# Nanobody substitutions against an archaeal ArsR family regulator

The target is an ArsR family transcriptional regulator from Archaea, possibly a single domain of the full protein.

Target sequence: MIKIVDESYAWDVLHHLSDPYSVRILRATLHRPLDAITLSNTLGIPIAVCYRRLRELERLGLIEAVGRKLTQKGKWITLYKARIKNATVVMKEGKLYLRISFRWGQEEELEVE

Starting nanobody (VHH), 118 residues: EVQLVESGGGLVQPGGSLRLSCTASGMISSDITMGWYRQAPGNQRELAATIIPYGFTIYADSVKGRFTISRDKNTVYLQMNSLKPEDTAVYYCHLQDFGDEDKVDPYWGQGTQVTVSS

The two are predicted to dock like this:
């Protein structure tokens, strides 16, 4: 089913699904919330890149801020958890489609233009 | 500073409907997410529905098909139909402004109580 959204949405999602850093972040946060520092250290992603990817993924709705935790230095840091569960790219007769499903069962099929 | 003002909560019987609205005031870019989160006593705040900058809507599974989110400029609405007792919660308006690179935290409303009870 094709939903009426900004045409750039499907391309931007596909771009991030092809980005190893974004994919690692989404995978690591699928089942438990994690902060950017933990993600950076665990996944080997430079911290500035990790923050930038998280903001981009939030803008696309693929990850959400779900809480905060207090560090040993007394600073609050944001915890993130992936919203997206599955993504499938299918090419049919020269047209590209992106099917995405969210953790709570929402499924969308978007034509990539 | 950005302020979010919710309205439309209240007491309703199971199967009933409510319409929430939230208006954002202040300096807000065009690159924003607006939506609704809810928190029942003893639970963590959870997503109910949101509209991201691309116009794409995301719903929690528990409300999909019963709730409809819509947005008109700086006002977001949540039409809540077929309400159930488990929908009882404080509903919080949520706004995240992606056009301000220095502001990473979202804005929250004060919350409006929705109670579904016989």
């Amino acid at each position: 089913m094709i939903k009426i959204v900004d045409e750039s949405y499907a391309w931007d999602v596909l771009h991030h699904l092809s980005d190893p850093y974004s994919v690692r972040i989404l995978r690591a946060t699928l089942h438990r919330p994690l902060d950017a520092i933990t993600l950076s250290n665990t996944l080997g992603i430079p911290i500035a890149v990790c923050y930038r990817r998280l903001r981009e993924l939030e803008r696309l709705g693929l990850i959400e801020a779900v809480g905060r935790k207090l560090t040993q230095k007394g600073k609050w840091i944001t915890l993130y958890k992936a919203r997206i569960k599955n993504a499938t790219v299918v090419m049919k007769e020269g047209k590209l489609y992106l099917r995405i499903s969210f953790r709570w069962g929402q499924e969308e099929e978007l034509e990539v233009e | 500073e950005v302020q979010l003002v919710e309205s439309g909560g209240g007491l309703v019987q199971p199967g009933g409907s409510l319409r929430l609205s939230c208006t954002a005031s202040g300096m807000i870019s065009s690159d924003i997410t607006m939506g609704w989160y809810r928190q029942a006593p003893g639970n963590q705040r959870e997503l109910a529905a949101t509209i991201i900058p691309y116009g794409f809507t995301i719903y929690a599974d528990s409300v999909k098909g019963r709730f409809t989110i819509s947005r008109d400029k700086n006002t977001v609405y949540l039409q809540m139909n077929s309400l159930k007792p488990e929908d009882t919660a404080v509903y919080y308006c949520h706004l995240q402004d992606f056009g301000d690179e220095d502001k990473v935290d979202p804005y929250w409303g004060q919350g409006t109580q929705v109670t579904v009870s016989s």

The site combines helical residues of the target, including Tyr9, Asp12, Arg55, Glu58, Arg59 and Leu60, with strand residues such as Phe102, Gln106 and Glu108, and neighboring loops. The nanobody meets it with all three CDR loops and part of its framework. Numbering is sequential along each chain and follows no antibody scheme. Nothing here is measured: the structures are predictions, and every outcome is inferred from them.

Each design makes one substitution in the template, meaning the best design so far, and is compared with it. The starting nanobody is the first template.

## I52T

The binder's Ile52, in CDR2, rests against the target's Tyr9 and Leu60. What happens when threonine takes its place?

Predicted binding is much weaker, and the template stays. No reliable pose emerges, so there are no new contacts to read. Threonine is smaller and more polar, which probably suits these hydrophobic neighbors poorly.

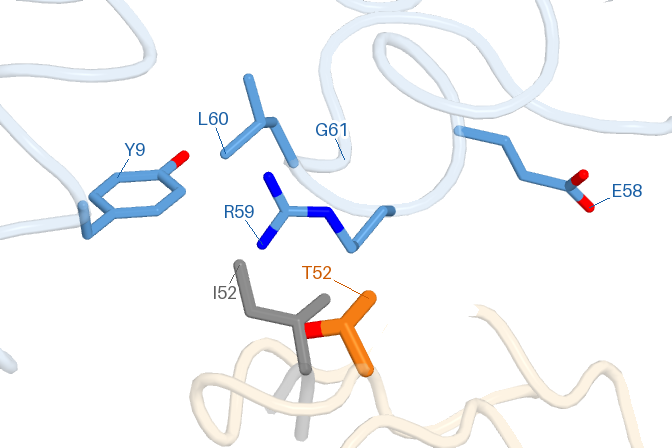
I52T near the target's Tyr9, Arg59 and Leu60, with the old side chain gray, the new one orange and target residues blue. In every panel, a dashed line is a polar contact in that particular model; the discussion ignores those that don't recur across predictions.

## Y59R

The binder's Tyr59, in CDR2, hydrogen-bonds through its backbone to the target's Trp104 and Gln106. How does arginine fare here?

Computed binding goes up, and Y59R enters the template. The binder's new Arg59 keeps the backbone bond to Gln106, though this model lacks the one to Trp104. It also brings a positive charge close to the target's positive Lys3, so the contacts do not explain the gain.

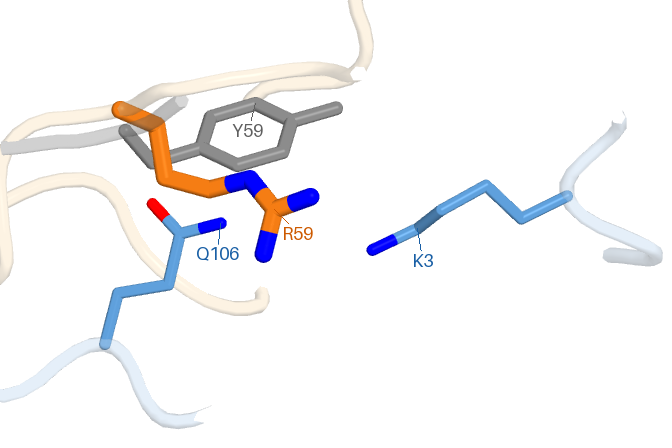
Y59R beside the target's Lys3 and Gln106.

## Y54L

The binder's Tyr54, in CDR2, lies against the target's Asp6, Ser8, Tyr9, Asp12, Arg59 and Leu60. It hydrogen-bonds to Asp12 and Arg59, and its backbone pairs with that of Asp6. What does leucine do in this position?

The design is far inferior by the score and is dropped. The prediction finds no dependable pose. Leucine has neither a flat ring nor a polar tip, so it probably cannot reproduce this mix of packing and hydrogen bonding.

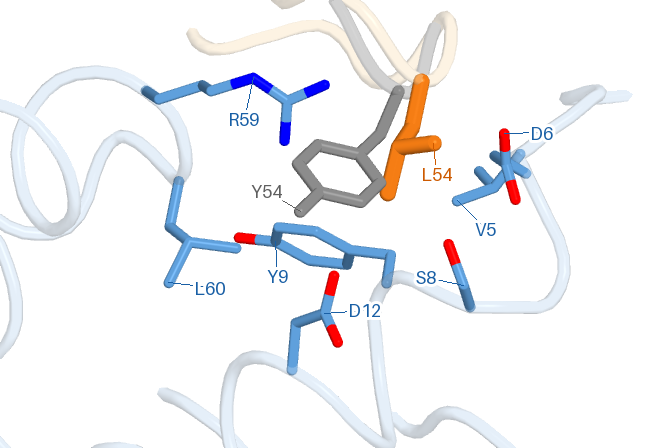
Y54L laid onto the template's pose, among the target's Asp6, Tyr9, Asp12 and Arg59.

## F56G

The binder's Phe56, also in CDR2, touches the target's Val5, Tyr9, Phe102 and Glu108. What follows when glycine removes the side chain?

Computed binding goes down sharply, leaving the template as it is. The complex cannot be placed with confidence. Glycine likely leaves a gap between these target residues and may also loosen the loop.

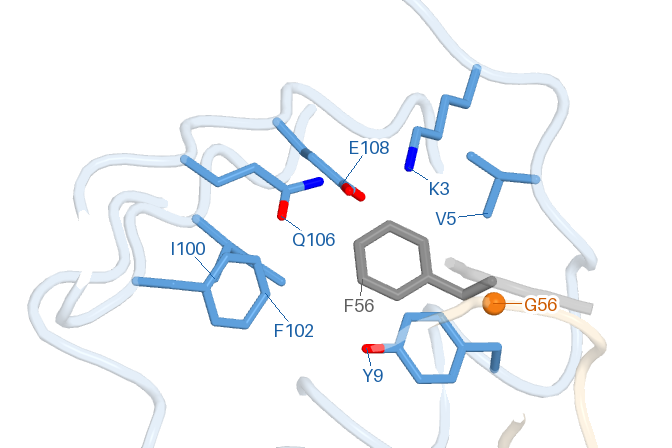
F56G with the target's Val5, Tyr9, Phe102 and Glu108.

## F56Y

Tyrosine adds a hydroxyl to the binder's Phe56 ring, which sits among the target's Val5, Tyr9, Phe102 and Glu108. What difference does it make?

Predicted binding is far weaker, so Phe56 remains. Tyr56 touches Phe102 and Glu108 but loses Val5 and Tyr9. The binder also loses the Tyr54 backbone bond to the target's Asp6 and the Ile58 contact with the target's Gly61. The longer, polar-tipped side chain seems to fit badly and disturb the rest of CDR2.

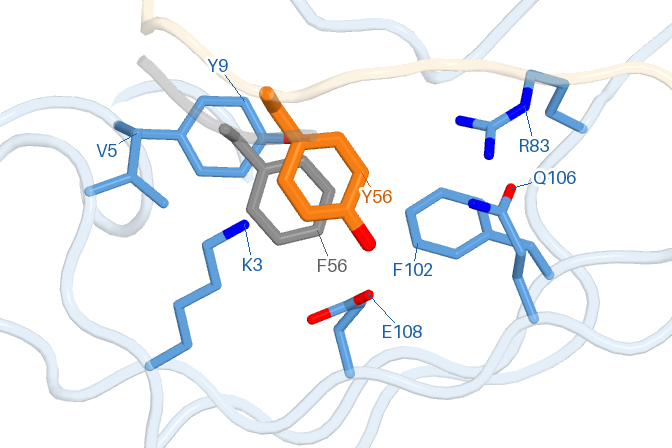
F56Y with the target's Val5, Tyr9, Phe102 and Glu108.

## Y54F

The binder's Tyr54 packs widely and hydrogen-bonds to the target's Asp12 and Arg59. What is the effect of phenylalanine, the same ring without the hydroxyl?

By the score this design is greatly inferior, and it is set aside. No trustworthy pose is found. Since only the hydroxyl is removed, its hydrogen bonds probably matter a great deal to this interface.

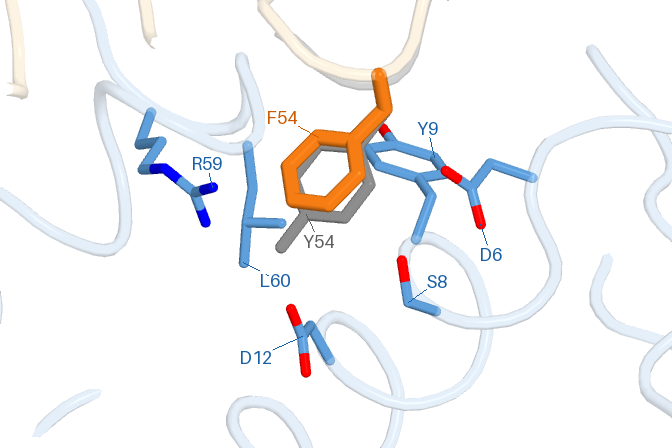
Y54F with the target's Asp6, Tyr9, Asp12 and Arg59.

## F56L

The binder's Phe56 contacts the target's Val5, Tyr9, Phe102 and Glu108. How does leucine, smaller and still nonpolar, compare?

Predicted binding is stronger, and F56L joins Y59R in the template. Leu56 holds on to Val5, Tyr9 and Glu108 while giving up Phe102. Both glycine and tyrosine fare badly here, so the space appears to prefer a hydrophobic side chain of moderate size, with no need for a ring.

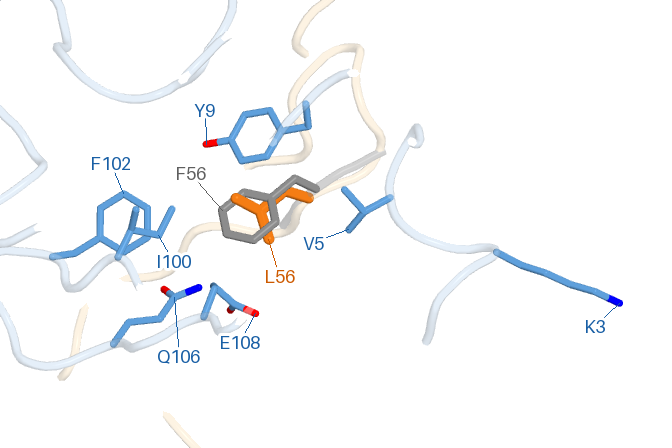
F56L among the target's Val5, Tyr9, Phe102 and Glu108.

## F98M

In CDR3, the binder's Phe98 lies along the target's Arg55, Glu58 and Arg59. What comes of putting methionine there?

Computed binding goes down a long way, and the template keeps Phe98. Met98 reaches Glu58 and Arg59 but no longer packs against Arg55. An aromatic face can pair favorably with arginine and cover long side chains, which a slender, flexible methionine probably does less well.

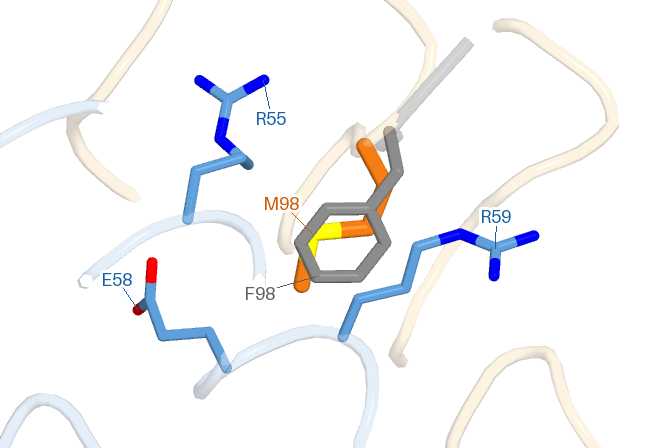
F98M beside the target's Arg55, Glu58 and Arg59.

## T57L

The binder's Thr57, in CDR2, makes a backbone hydrogen bond to the target's Gln106. Does changing it to leucine alter the prediction?

The two designs are about level by the score, so Thr57 stays. Leu57 makes the same bond. A contact made by the main chain can survive a change of side chain, which likely explains the tolerance.

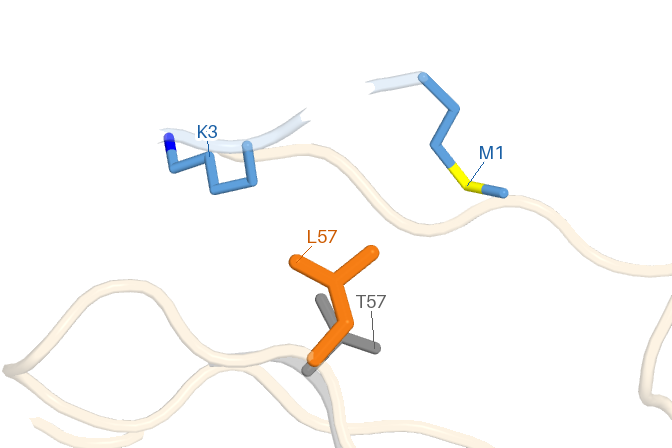
T57L near the target's Met1 and Lys3.

## Y54R

The binder's Tyr54 hydrogen-bonds to the target's Asp12 and Arg59 and packs against its Asp6, Ser8, Tyr9 and Leu60. How does arginine perform in its place?

Predicted binding is weaker, though the loss is smaller than with leucine or phenylalanine, and Tyr54 is retained. Arg54 forms a salt bridge with Asp12 but packs only against Asp6 and Tyr9. The binder's Ile58 and Arg59 both lose the contacts they make with the target's Trp104 in this template. Pairing with Asp12 may recover part of tyrosine's role without replacing its broad packing.

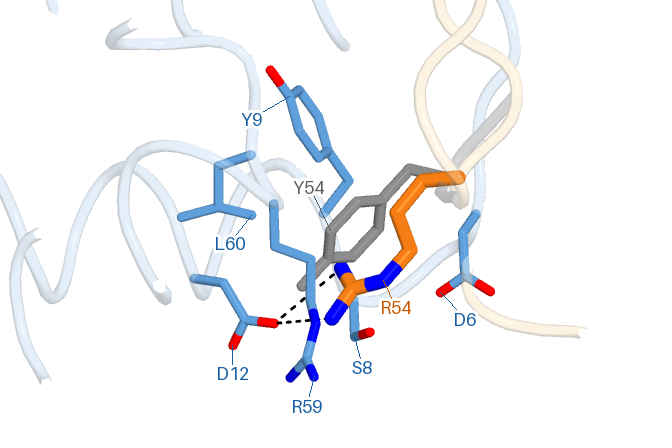
Y54R with the target's Asp6, Tyr9, Asp12 and Arg59.

## I58A

The binder's Ile58, in CDR2, nestles against the target's Gly61, Phe102 and Trp104. What happens when it is shortened to alanine?

The result is far inferior by the score and is not carried forward. The pose shifts, and Ala58 touches the target's Arg83 instead. Some new contacts form, but the binder's Tyr37, Ile52 and Pro53 lose theirs with the target's Arg83, Tyr9 and Arg59, respectively. Isoleucine's bulk probably helps hold the nanobody in register.

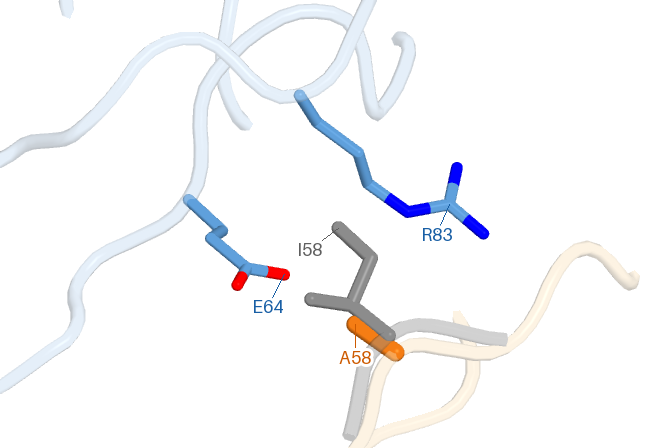
I58A, with the old binder laid onto the new pose, near the target's Glu64 and Arg83.

## F98I

The binder's Phe98 covers the target's Arg55, Glu58 and Arg59. How does branched, hydrophobic isoleucine compare?

Predicted binding is much weaker, and the template is unchanged. Like methionine, Ile98 retains Glu58 and Arg59 and loses the packing against Arg55. The binder's Ile52 and Gln96 gain contacts with the target's Gly61 and Glu58, while its Arg59 loses the backbone bond to the target's Trp104. Both replacements suggest that the ring's shape and reach matter more than hydrophobicity alone.

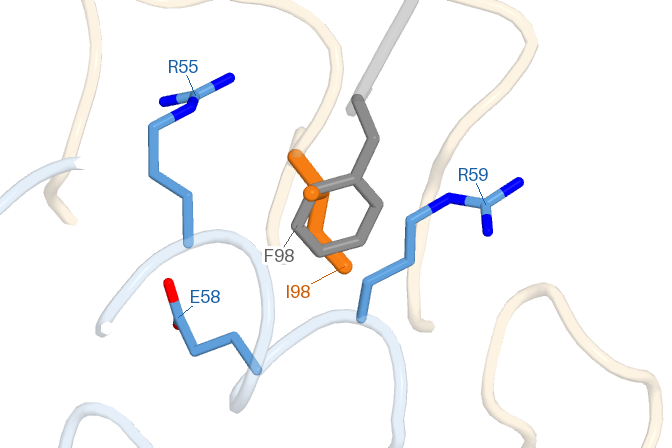
F98I beside the target's Arg55, Glu58 and Arg59.

## I52T with Y59R and F56L

The binder's Ile52 still contacts the target's Tyr9 and Leu60. What does threonine do now that the template carries two substitutions?

Once more, computed binding goes down steeply, and Ile52 stays. This time there is a pose to inspect: Thr52 loses both partners and only grazes the target's Arg59. That supports the idea that this position needs a larger nonpolar side chain.

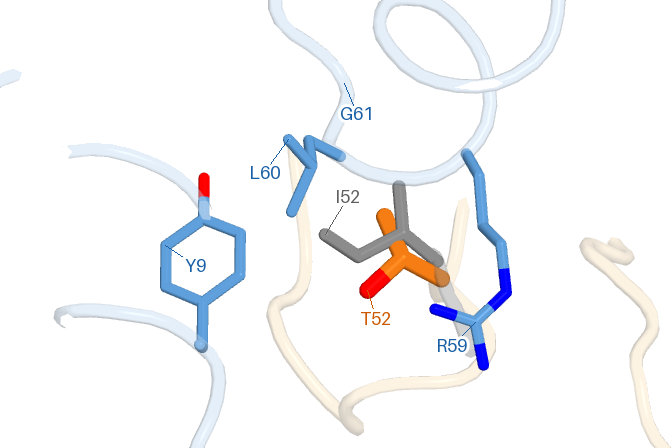
I52T with the target's Tyr9, Arg59 and Leu60.

## Q96K

The binder's Gln96, in CDR3, makes only glancing contact with the target's Arg55 and Glu58. What does lysine's positive charge do beside this oppositely charged pair?

The design is superior by the score, and Q96K is added to the template. Lys96 forms a salt bridge with Glu58. It also comes close to the like charge of Arg55, but the attraction apparently outweighs that repulsion.

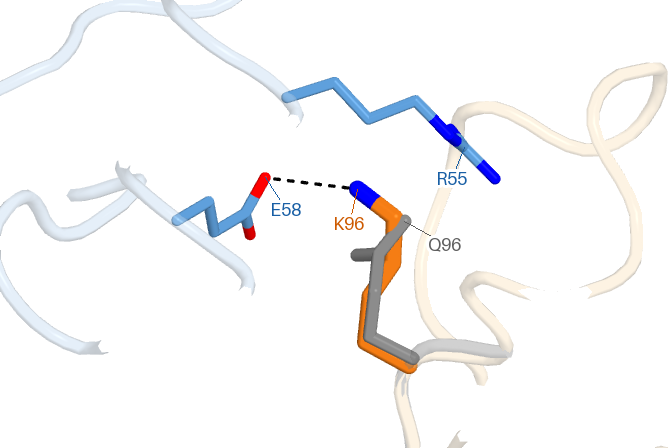
Q96K beside the target's Arg55 and Glu58.

## Y54D

The binder's Tyr54 reaches from the target's Asp6 to its Asp12 and Arg59, bonding with all three. How does aspartate fare among these charges?

Predicted binding is far weaker, so the substitution is discarded. The model settles on no credible pose. Aspartate is probably too short to supply tyrosine's packing, and its negative charge would lie near Asp6 and Asp12.

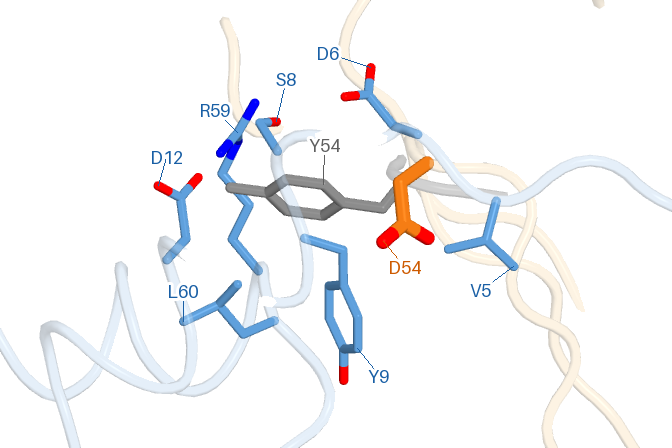
Y54D laid onto the template's pose, among the target's Asp6, Tyr9, Asp12 and Arg59.

## L56F

The binder's Leu56 touches the target's Val5, Tyr9 and Glu108. What happens if phenylalanine returns, now with Lys96 present?

Computed binding goes down, and Leu56 is kept. Phe56 makes the same contacts and adds the target's Ile100 and Phe102, so the contacts alone do not explain the loss. Leucine may simply fit with less crowding, and it is preferred in both backgrounds.

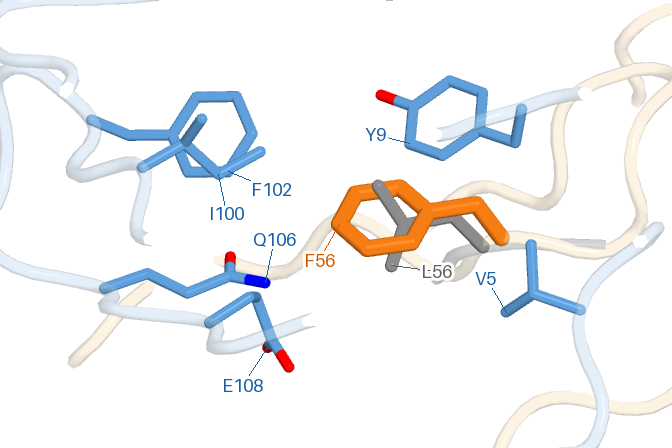
L56F among the target's Val5, Tyr9, Ile100, Phe102 and Glu108.

## The final design

The best design overall carries F56L, Y59R and Q96K. It is far superior to the starting nanobody by the score, and its interface is predicted with confidence.

Final sequence: EVQLVESGGGLVQPGGSLRLSCTASGMISSDITMGWYRQAPGNQRELAATIIPYGLTIRADSVKGRFTISRDKNTVYLQMNSLKPEDTAVYYCHLKDFGDEDKVDPYWGQGTQVTVSS

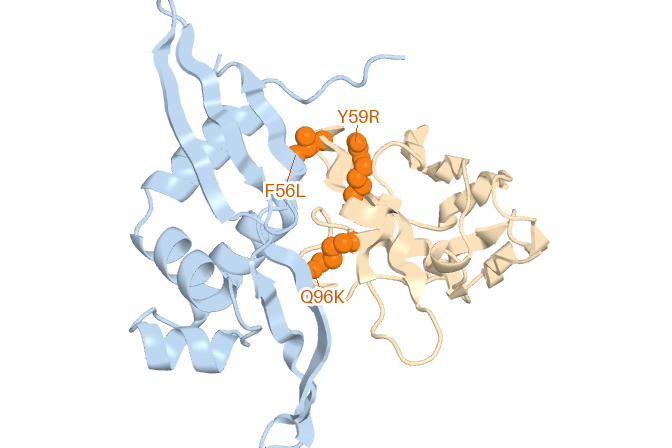
The whole final complex, with the target pale blue, the binder pale orange and the side chains that differ from the start as orange spheres.

## What this target wants from a binder

The predictions favor an interface carried largely by CDR2. At binder position 54 they favor tyrosine, whose ring packs broadly while its hydroxyl bonds to the target's Asp12 and Arg59. Around it they favor nonpolar side chains: the binder's Ile52 against the target's Tyr9 and Leu60, its Leu56 against Val5 and Tyr9, and its Ile58 against Phe102 and Trp104. Binder positions 57 and 59 bond through the backbone. Position 57 accepts threonine or leucine, and position 59 does better with arginine than tyrosine, for reasons that remain unclear.

In CDR3, the predictions favor an aromatic ring at position 98 across the target's Arg55, Glu58 and Arg59, and lysine at position 96 to pair with Glu58. The binder's Asp31 and Tyr37 add polar contacts, but their importance is untested.

The changes to avoid, on these predictions, are shrinking Ile52 or Ile58, replacing Tyr54 even with phenylalanine, putting glycine or tyrosine at position 56, and exchanging the Phe98 ring for an aliphatic side chain.